# Editing an antibody Fv against an Acidithiobacillus transcriptional regulator

The target was a transcriptional regulator from Acidithiobacillus, or possibly one domain of it.

Target sequence: MNLISYLDEFGNSALAQALGVTPSLISQWKTGRRNISPESAIRIERATAGAVTRAELRPDIFGPLGGIRDQGAV

Starting antibody Fv: VH: QVQLVESGGGLVKPGGSLRLSCAASGFTSSILYMNWVRQAPGKGLEWVGRIGTKASGYTTDHAAPVKGRFAISRDDSENTLYLQMNSLKTEDTAVYYCTTDTTLIINGQELSENVWGQGTMVTVSS VL: DIQMTQSPSSLSASVGDRVTITCRAGQSVYSELNWYQQKPGKAPKLLIYAVDNLESGVPSRFSGSGSGTDFTLTISSLQREDFATYYCQQDVYGYSFGGGTKVEIK

This is the structural model for those sequences.
Amino acid sequence: MNLISYLDEFGNSALAQALGVTPSLISQWKTGRRNISPESAIRIERATAGAVTRAELRPDIFGPLGGIRDQGAV
Amino acid sequence: QVQLVESGGGLVKPGGSLRLSCAASGFTSSILYMNWVRQAPGKGLEWVGRIGTKASGYTTDHAAPVKGRFAISRDDSENTLYLQMNSLKTEDTAVYYCTTDTTLIINGQELSENVWGQGTMVTVSS
Amino acid sequence: DIQMTQSPSSLSASVGDRVTITCRAGQSVYSELNWYQQKPGKAPKLLIYAVDNLESGVPSRFSGSGSGTDFTLTISSLQREDFATYYCQQDVYGYSFGGGTKVEIK
């Protein structure tokens, strides 16, 4: 599910408590006033037991292929 | 007490198939992403694949060497994880472990710690 | 799959030595880097999760540092029970391990 749908069902305060962040930050994420960092996306996925995935939150980084990992042999 | 127990390992010829099971006890695995990790004799750890939760849509991801040949599934009512291995090769010879993801915290409380089984040996040989 | 390069592949050390093991990821794994210890015939044991968080029951002589692509595990004063193989592992792009570092008694 997307983050907005999750928060509408389970509330901002529950997620804020689980992540150890303020409800204000959750609200800023919900409205798009603050970008969700890759680290926060992973933490949200874990805190929601996979209901909101990192690929849902940051498709540009974690998209359907889980991101492009092979950038030439390094 | 919290544990994971793998079973179903054994000797199989190249091109064969085998199904591994991983039974969880002492905790509920259904809220956790679960992994298969293997270790060839005398070699390092190699991730095989991961399966997500019902909430994630049971998404799966596999390491490149096994993609298309191995399939991960789970039965939450049996608290059990599975690995279906097809088209087996000699390089698939390894001890296969199941393990949880790293420490999971929900609502400021640790729900589970990282858990590993003791492994089951799969030997692929003529 | 993301390449994880661990250095050194082995080392010899004495009880009381400071040991440093490095892990380099082929691309940024942010702060999602874990460390495991494995003794012969045993399953791996999580030591450190998310770079620098000690798992419950892990002695404080273990510490982790780094971010992005470069990470370090440090054992400040090596004990006899610390002779083992150590693996780094990332969980951003799949779930992959470094090649391991075997720590042997000198």

Residues are numbered sequentially along each chain, without an antibody numbering scheme. The site on the target combined charged helical residues (E39, E45, R46, R54), nonpolar ones (P38, I42, F62) and a loop of small residues (A49, G50, A51). The heavy chain faced E45, R46 and that loop, while the light chain covered the nonpolar group and reached both arginines.

All structures described here, like all gains, losses and neutral results, were computational estimates rather than measurements. Each candidate was made from, and compared with, the best design so far, called the template.

1. The predicted binding call for light-chain Y30T with Y93V was a large loss. In the template, light-chain Y30 lay against target P38 and E39, and light-chain Y93 against target F62 and G67. The candidate could not be placed reliably on the target. Replacing two broad rings with short side chains probably removed useful contact surface, though neither edit could be blamed individually.

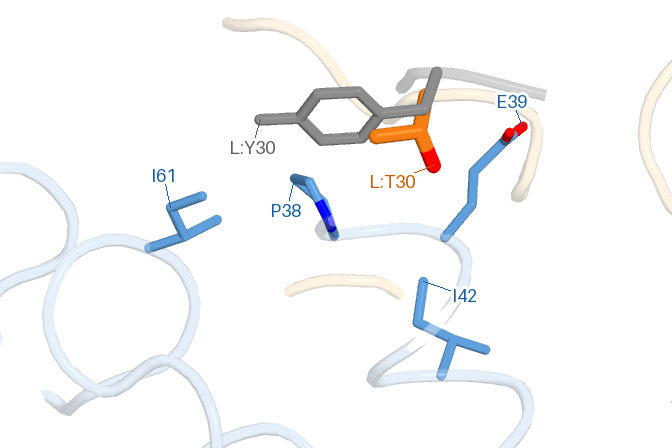
Light-chain Y30T is shown with the old side chain in gray, the new one in orange and target P38, E39, I42 and I61 in blue. These views use one predicted model apiece and draw its polar contacts as dashes; the text follows the consensus of the predictions, so the two can differ.

2. Introduced into the template, heavy-chain G108L produced essentially no change in computed binding. Neither glycine nor leucine held a steady contact with the target, so the added bulk apparently found no use. The pose shifted, and heavy-chain L104 lost its contact with target R46. The edit was not kept.

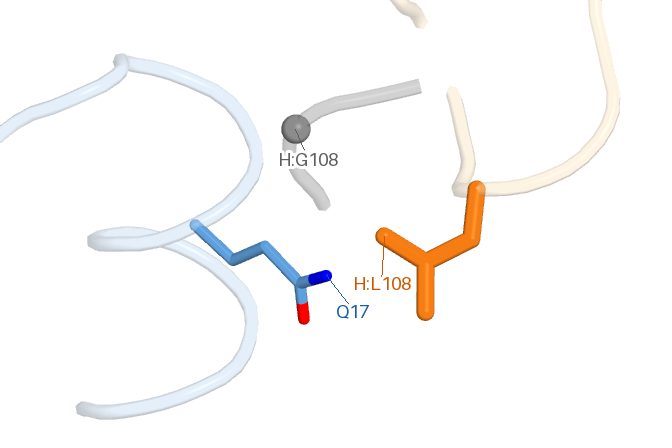
Heavy-chain G108L is shown near target Q17, with the old binder laid onto the new pose.

3. Per the model, heavy-chain T53L with light-chain V92E probably lowered affinity sharply. Heavy-chain T53 had hydrogen-bonded to the backbone of target A49, while light-chain V92 had touched target F62 and made a backbone hydrogen bond to target R54. No dependable pose emerged for the candidate. Leucine lacks threonine's hydroxyl, and glutamate would bring charge to a nonpolar surface, so either edit could have been costly.

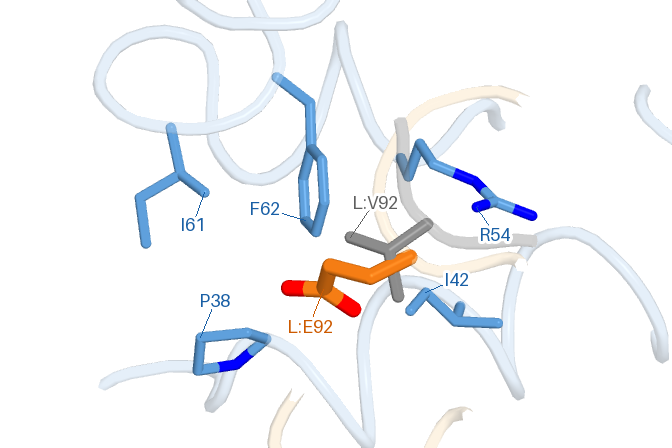
Light-chain V92E is laid onto the earlier pose beside target I42, R54 and F62.

4. The heavy-chain I105V variant was predicted to leave the antibody better able to bind. Isoleucine had made no lasting target contact, whereas valine nestled against target R43, R46 and A47. Arginine offers a nonpolar stalk as well as a charged tip, and a side chain one carbon smaller may have fitted more easily among those stalks. This candidate became the template.

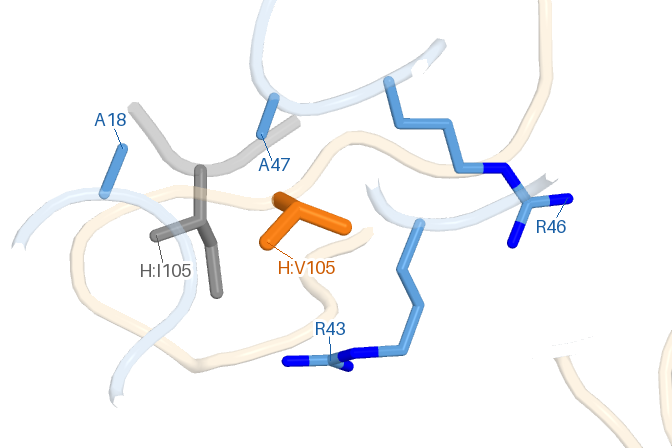
Heavy-chain I105V is shown with target A18, R43, R46 and A47.

5. For heavy-chain A55P with light-chain Y30H, the computed call was a large loss. Heavy-chain A55 had rested on target A51, and light-chain Y30 on target P38 and E39. The candidate's placement was too uncertain to read new contacts. Proline could have distorted its loop, and histidine is smaller and more polar than tyrosine, but their effects could not be separated.

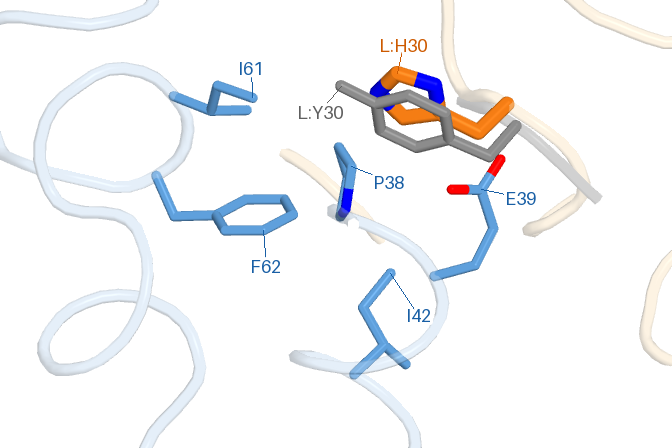
Light-chain Y30H is laid onto the earlier pose near target P38, E39 and F62.

6. Introduced into the template, heavy-chain G108S produced a loss in predicted binding. In this template, the glycine formed a backbone-to-backbone hydrogen bond with target A18, whereas serine only grazed target Q17 and A18. A new backbone bond between heavy-chain S56 and target G50, and a salt bridge between light-chain E32 and target R43, did not compensate. Glycine may have mattered only once its backbone engaged the target, which would fit the earlier neutral result with leucine.

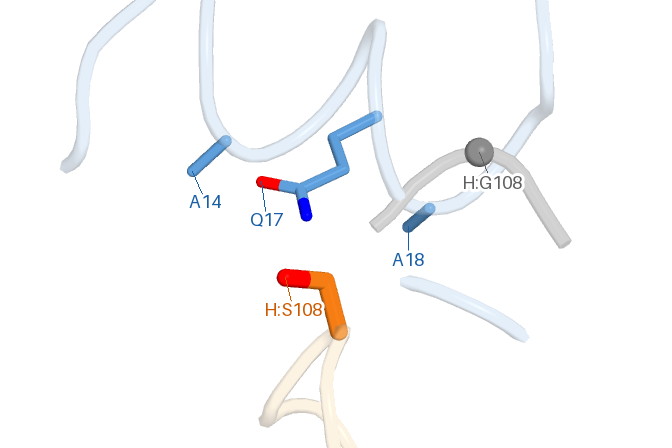
Heavy-chain G108S is shown near target A14, Q17 and A18, with the old binder laid onto the new pose.

7. Per the model, heavy-chain T103I with light-chain V92A probably boosted affinity. Heavy-chain position 103 touched target R46 before and after. Light-chain A92 kept the backbone hydrogen bond to target R54 but gave up valine's contact with target F62. Isoleucine may have suited the arginine stalk better, although the contacts did not clearly explain the gain or assign it to one edit. Both entered the template.

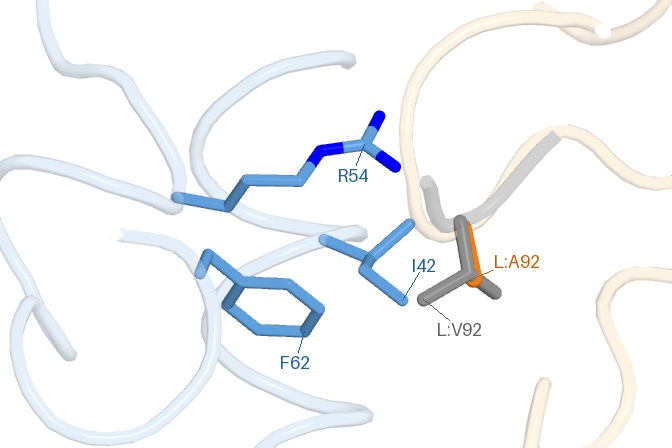
Light-chain V92A is shown with target I42, R54 and F62.

8. The heavy-chain Y33W variant was predicted to leave the antibody far less able to bind. Tyrosine had hydrogen-bonded to target E45 and lain against target G50, and with tryptophan no convincing binding arrangement was found. The larger ring lacks a hydroxyl, so it plausibly both lost that bond and crowded the target loop.

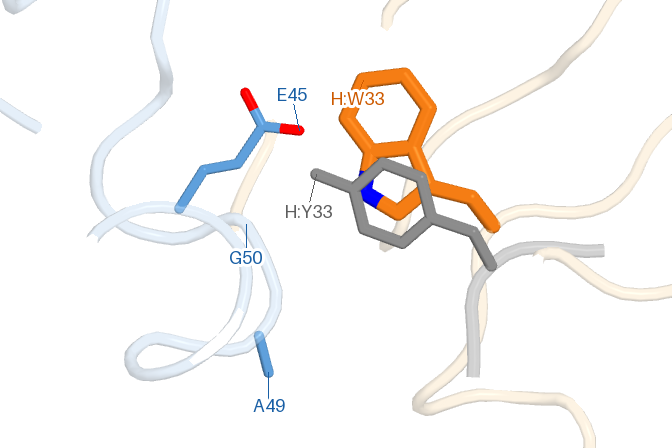
Heavy-chain Y33W is shown with target E45, A49 and G50.

9. The predicted binding call for light-chain D91Q with Y95M was a gain. Glutamine preserved the backbone hydrogen bond to target R54 but lost aspartate's salt bridge to target R46. Neither residue at light-chain position 95 touched the target consistently. These contacts left the improvement unexplained, though they showed that a design could lose a salt bridge and still advance. Both edits were carried forward.

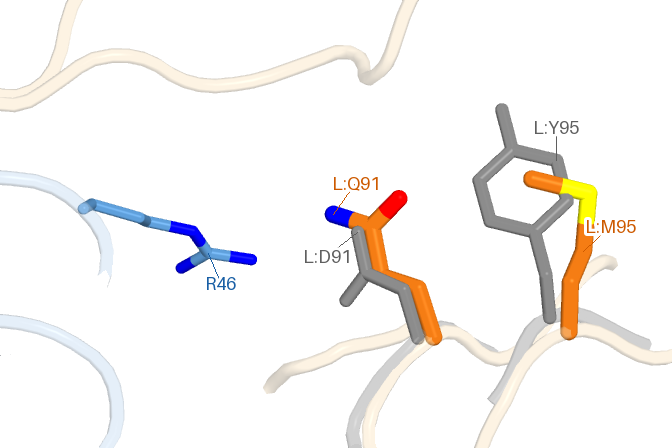
Light-chain D91Q and Y95M are shown with target R46.

10. Placed in the new template, heavy-chain Y33L produced a loss in modelled binding. Tyrosine had hydrogen-bonded to target E45 and pressed against E45 and G50, while leucine merely brushed E45. Together with the tryptophan result, this suggested that nonpolar bulk was insufficient here, and that tyrosine's shape and hydroxyl suited the spot.

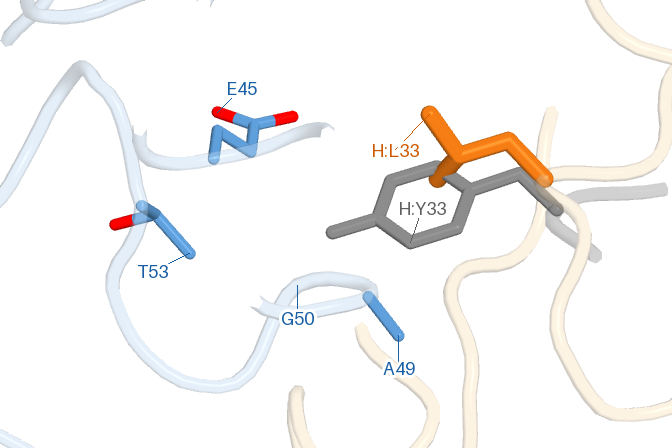
Heavy-chain Y33L is shown with target E45, A49, G50 and T53.

11. Per the model, heavy-chain Y33L with light-chain Y30I probably lowered affinity greatly. The leucine again scarcely reached target E45. Light-chain Y30 had contacted target P38 and F62, whereas isoleucine contacted E39 and F62. Because Y33L alone had cost less in the same template, Y30I appeared to add harm, perhaps by removing the ring from P38.

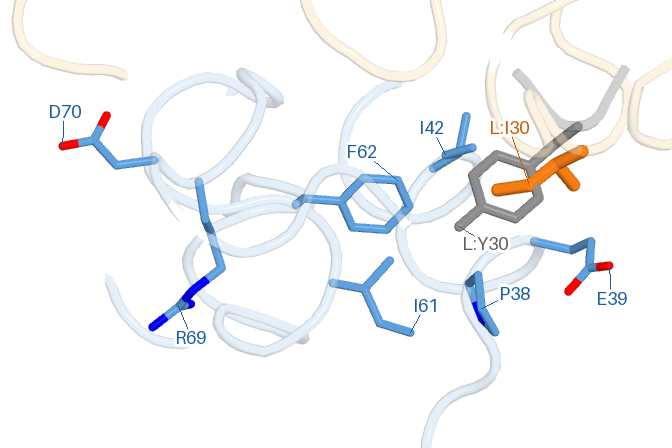
Light-chain Y30I is shown near target P38, E39, I42 and F62.

12. The light-chain E32I variant was predicted to leave the antibody less able to bind. Glutamate had touched target I42 and formed a salt bridge with target R46. Isoleucine kept I42 and reached target F62 but could not pair with the arginine. Elsewhere, light-chain Y30 lost target F62, light-chain A92 lost its bond to target R54, and heavy-chain R50 approached the similarly charged R54. These changes seemingly outweighed a new backbone hydrogen bond from light-chain S31 to target E39.

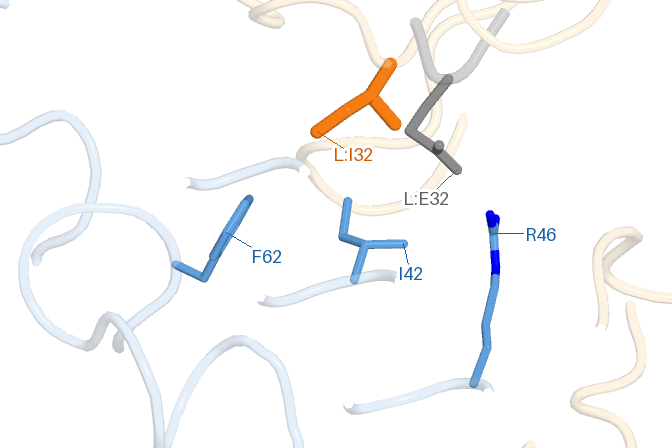
Light-chain E32I is shown with target I42, R46 and F62.

13. For heavy-chain I103M with light-chain Y93F, the computed call was no appreciable change. Methionine still leaned on target R46, and phenylalanine still covered target I61 and F62. Both edits preserved nonpolar contact, suggesting that this tyrosine's hydroxyl contributed little, although offsetting effects remained possible. The template stayed as it was.

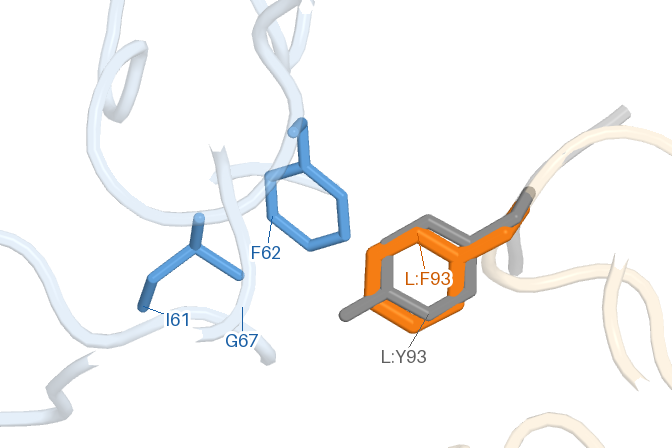
Light-chain Y93F is shown with target I61, F62 and G67.

14. Introduced together, heavy-chain Y33W and light-chain Q91D produced a large loss in predicted binding. In the template, these positions hydrogen-bonded to target E45 and R54, respectively, but the candidate yielded no trustworthy pose. Tryptophan alone had been very damaging in an earlier template and could account for this result, leaving the effect of restoring aspartate unknown.

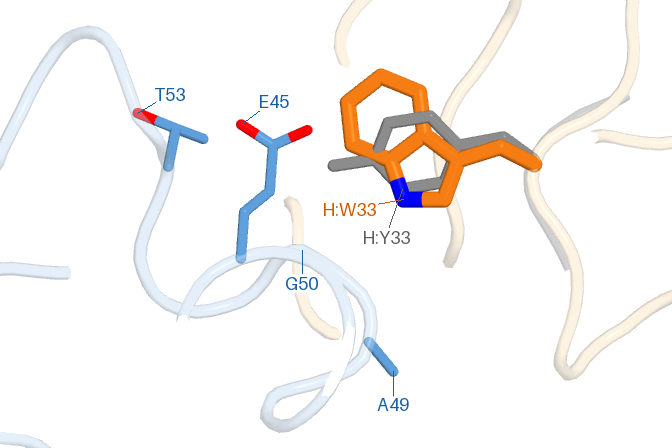
Heavy-chain Y33W is shown beside target E45, A49, G50 and T53.

15. Per the model, heavy-chain T53I with light-chain A92Y probably lowered affinity steeply. Isoleucine traded threonine's hydrogen bond to target A49 for contact with target G50. The new tyrosine kept the backbone bond to target R54 and spread across target P38, I42, I61 and F62. The pose shifted, bringing heavy-chain W47 and D61 to target L65 and heavy-chain L104 to target A49. Meanwhile, heavy-chain Y33 lost target E45 and heavy-chain S56 lost target G50. The added contacts apparently could not replace those displaced.

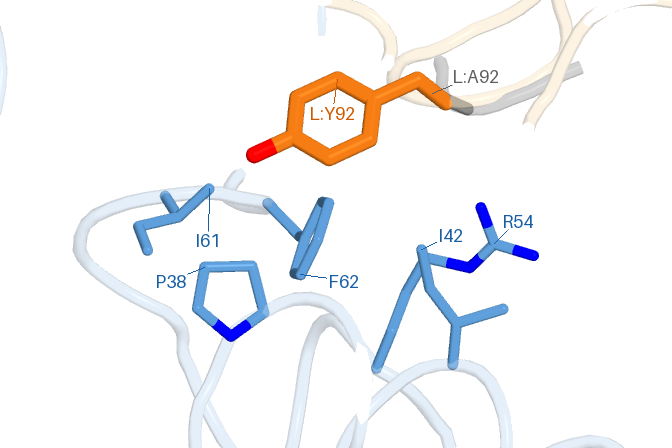
Light-chain A92Y is shown with target P38, I42, R54, I61 and F62.

The best design was candidate 9, which carried heavy-chain T103I and I105V and light-chain D91Q, V92A and Y95M. It was predicted to bind far better than the starting antibody, and its interface was modelled with moderate confidence.

Final sequences: VH: QVQLVESGGGLVKPGGSLRLSCAASGFTSSILYMNWVRQAPGKGLEWVGRIGTKASGYTTDHAAPVKGRFAISRDDSENTLYLQMNSLKTEDTAVYYCTTDTILVINGQELSENVWGQGTMVTVSS VL: DIQMTQSPSSLSASVGDRVTITCRAGQSVYSELNWYQQKPGKAPKLLIYAVDNLESGVPSRFSGSGSGTDFTLTISSLQREDFATYYCQQQAYGMSFGGGTKVEIK

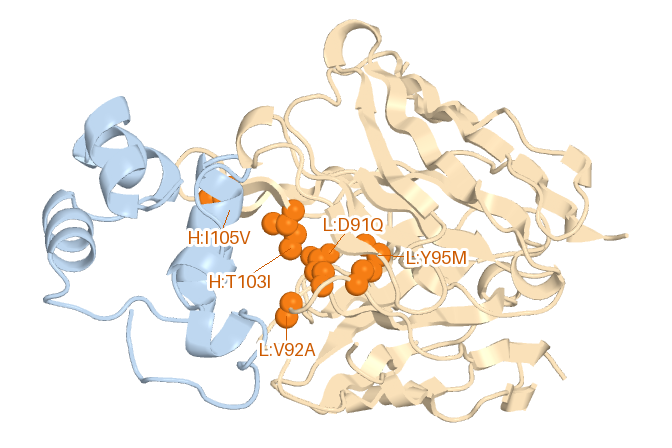
The final complex is shown with the target in pale blue, the binder in pale orange and the side chains that differ from the start as orange spheres.

On the heavy chain, the predictions favored tyrosine at 33 to bond with target E45, and threonine at 53 to bond with the backbone of target A49, although T53 was only changed alongside other edits. They also favored valine at 105 against the stalks of target R43 and R46, and glycine at 108 beside target A18. Either isoleucine or methionine appeared acceptable at 103. In the final model, heavy-chain E110 also formed a salt bridge with target R43.

On the light chain, the predictions favored glutamate at 32 opposite target R46. Paired edits pointed, less directly, to tyrosine at 30 and an aromatic ring at 93 over target P38, I61 and F62, and to a small residue at 92, with the backbone of 91 and 92 bonding to target R54. Overall, the predictions argued against replacing heavy-chain Y33, shrinking the light-chain rings, or exchanging the polar bonds of heavy-chain T53 and light-chain E32 for nonpolar bulk.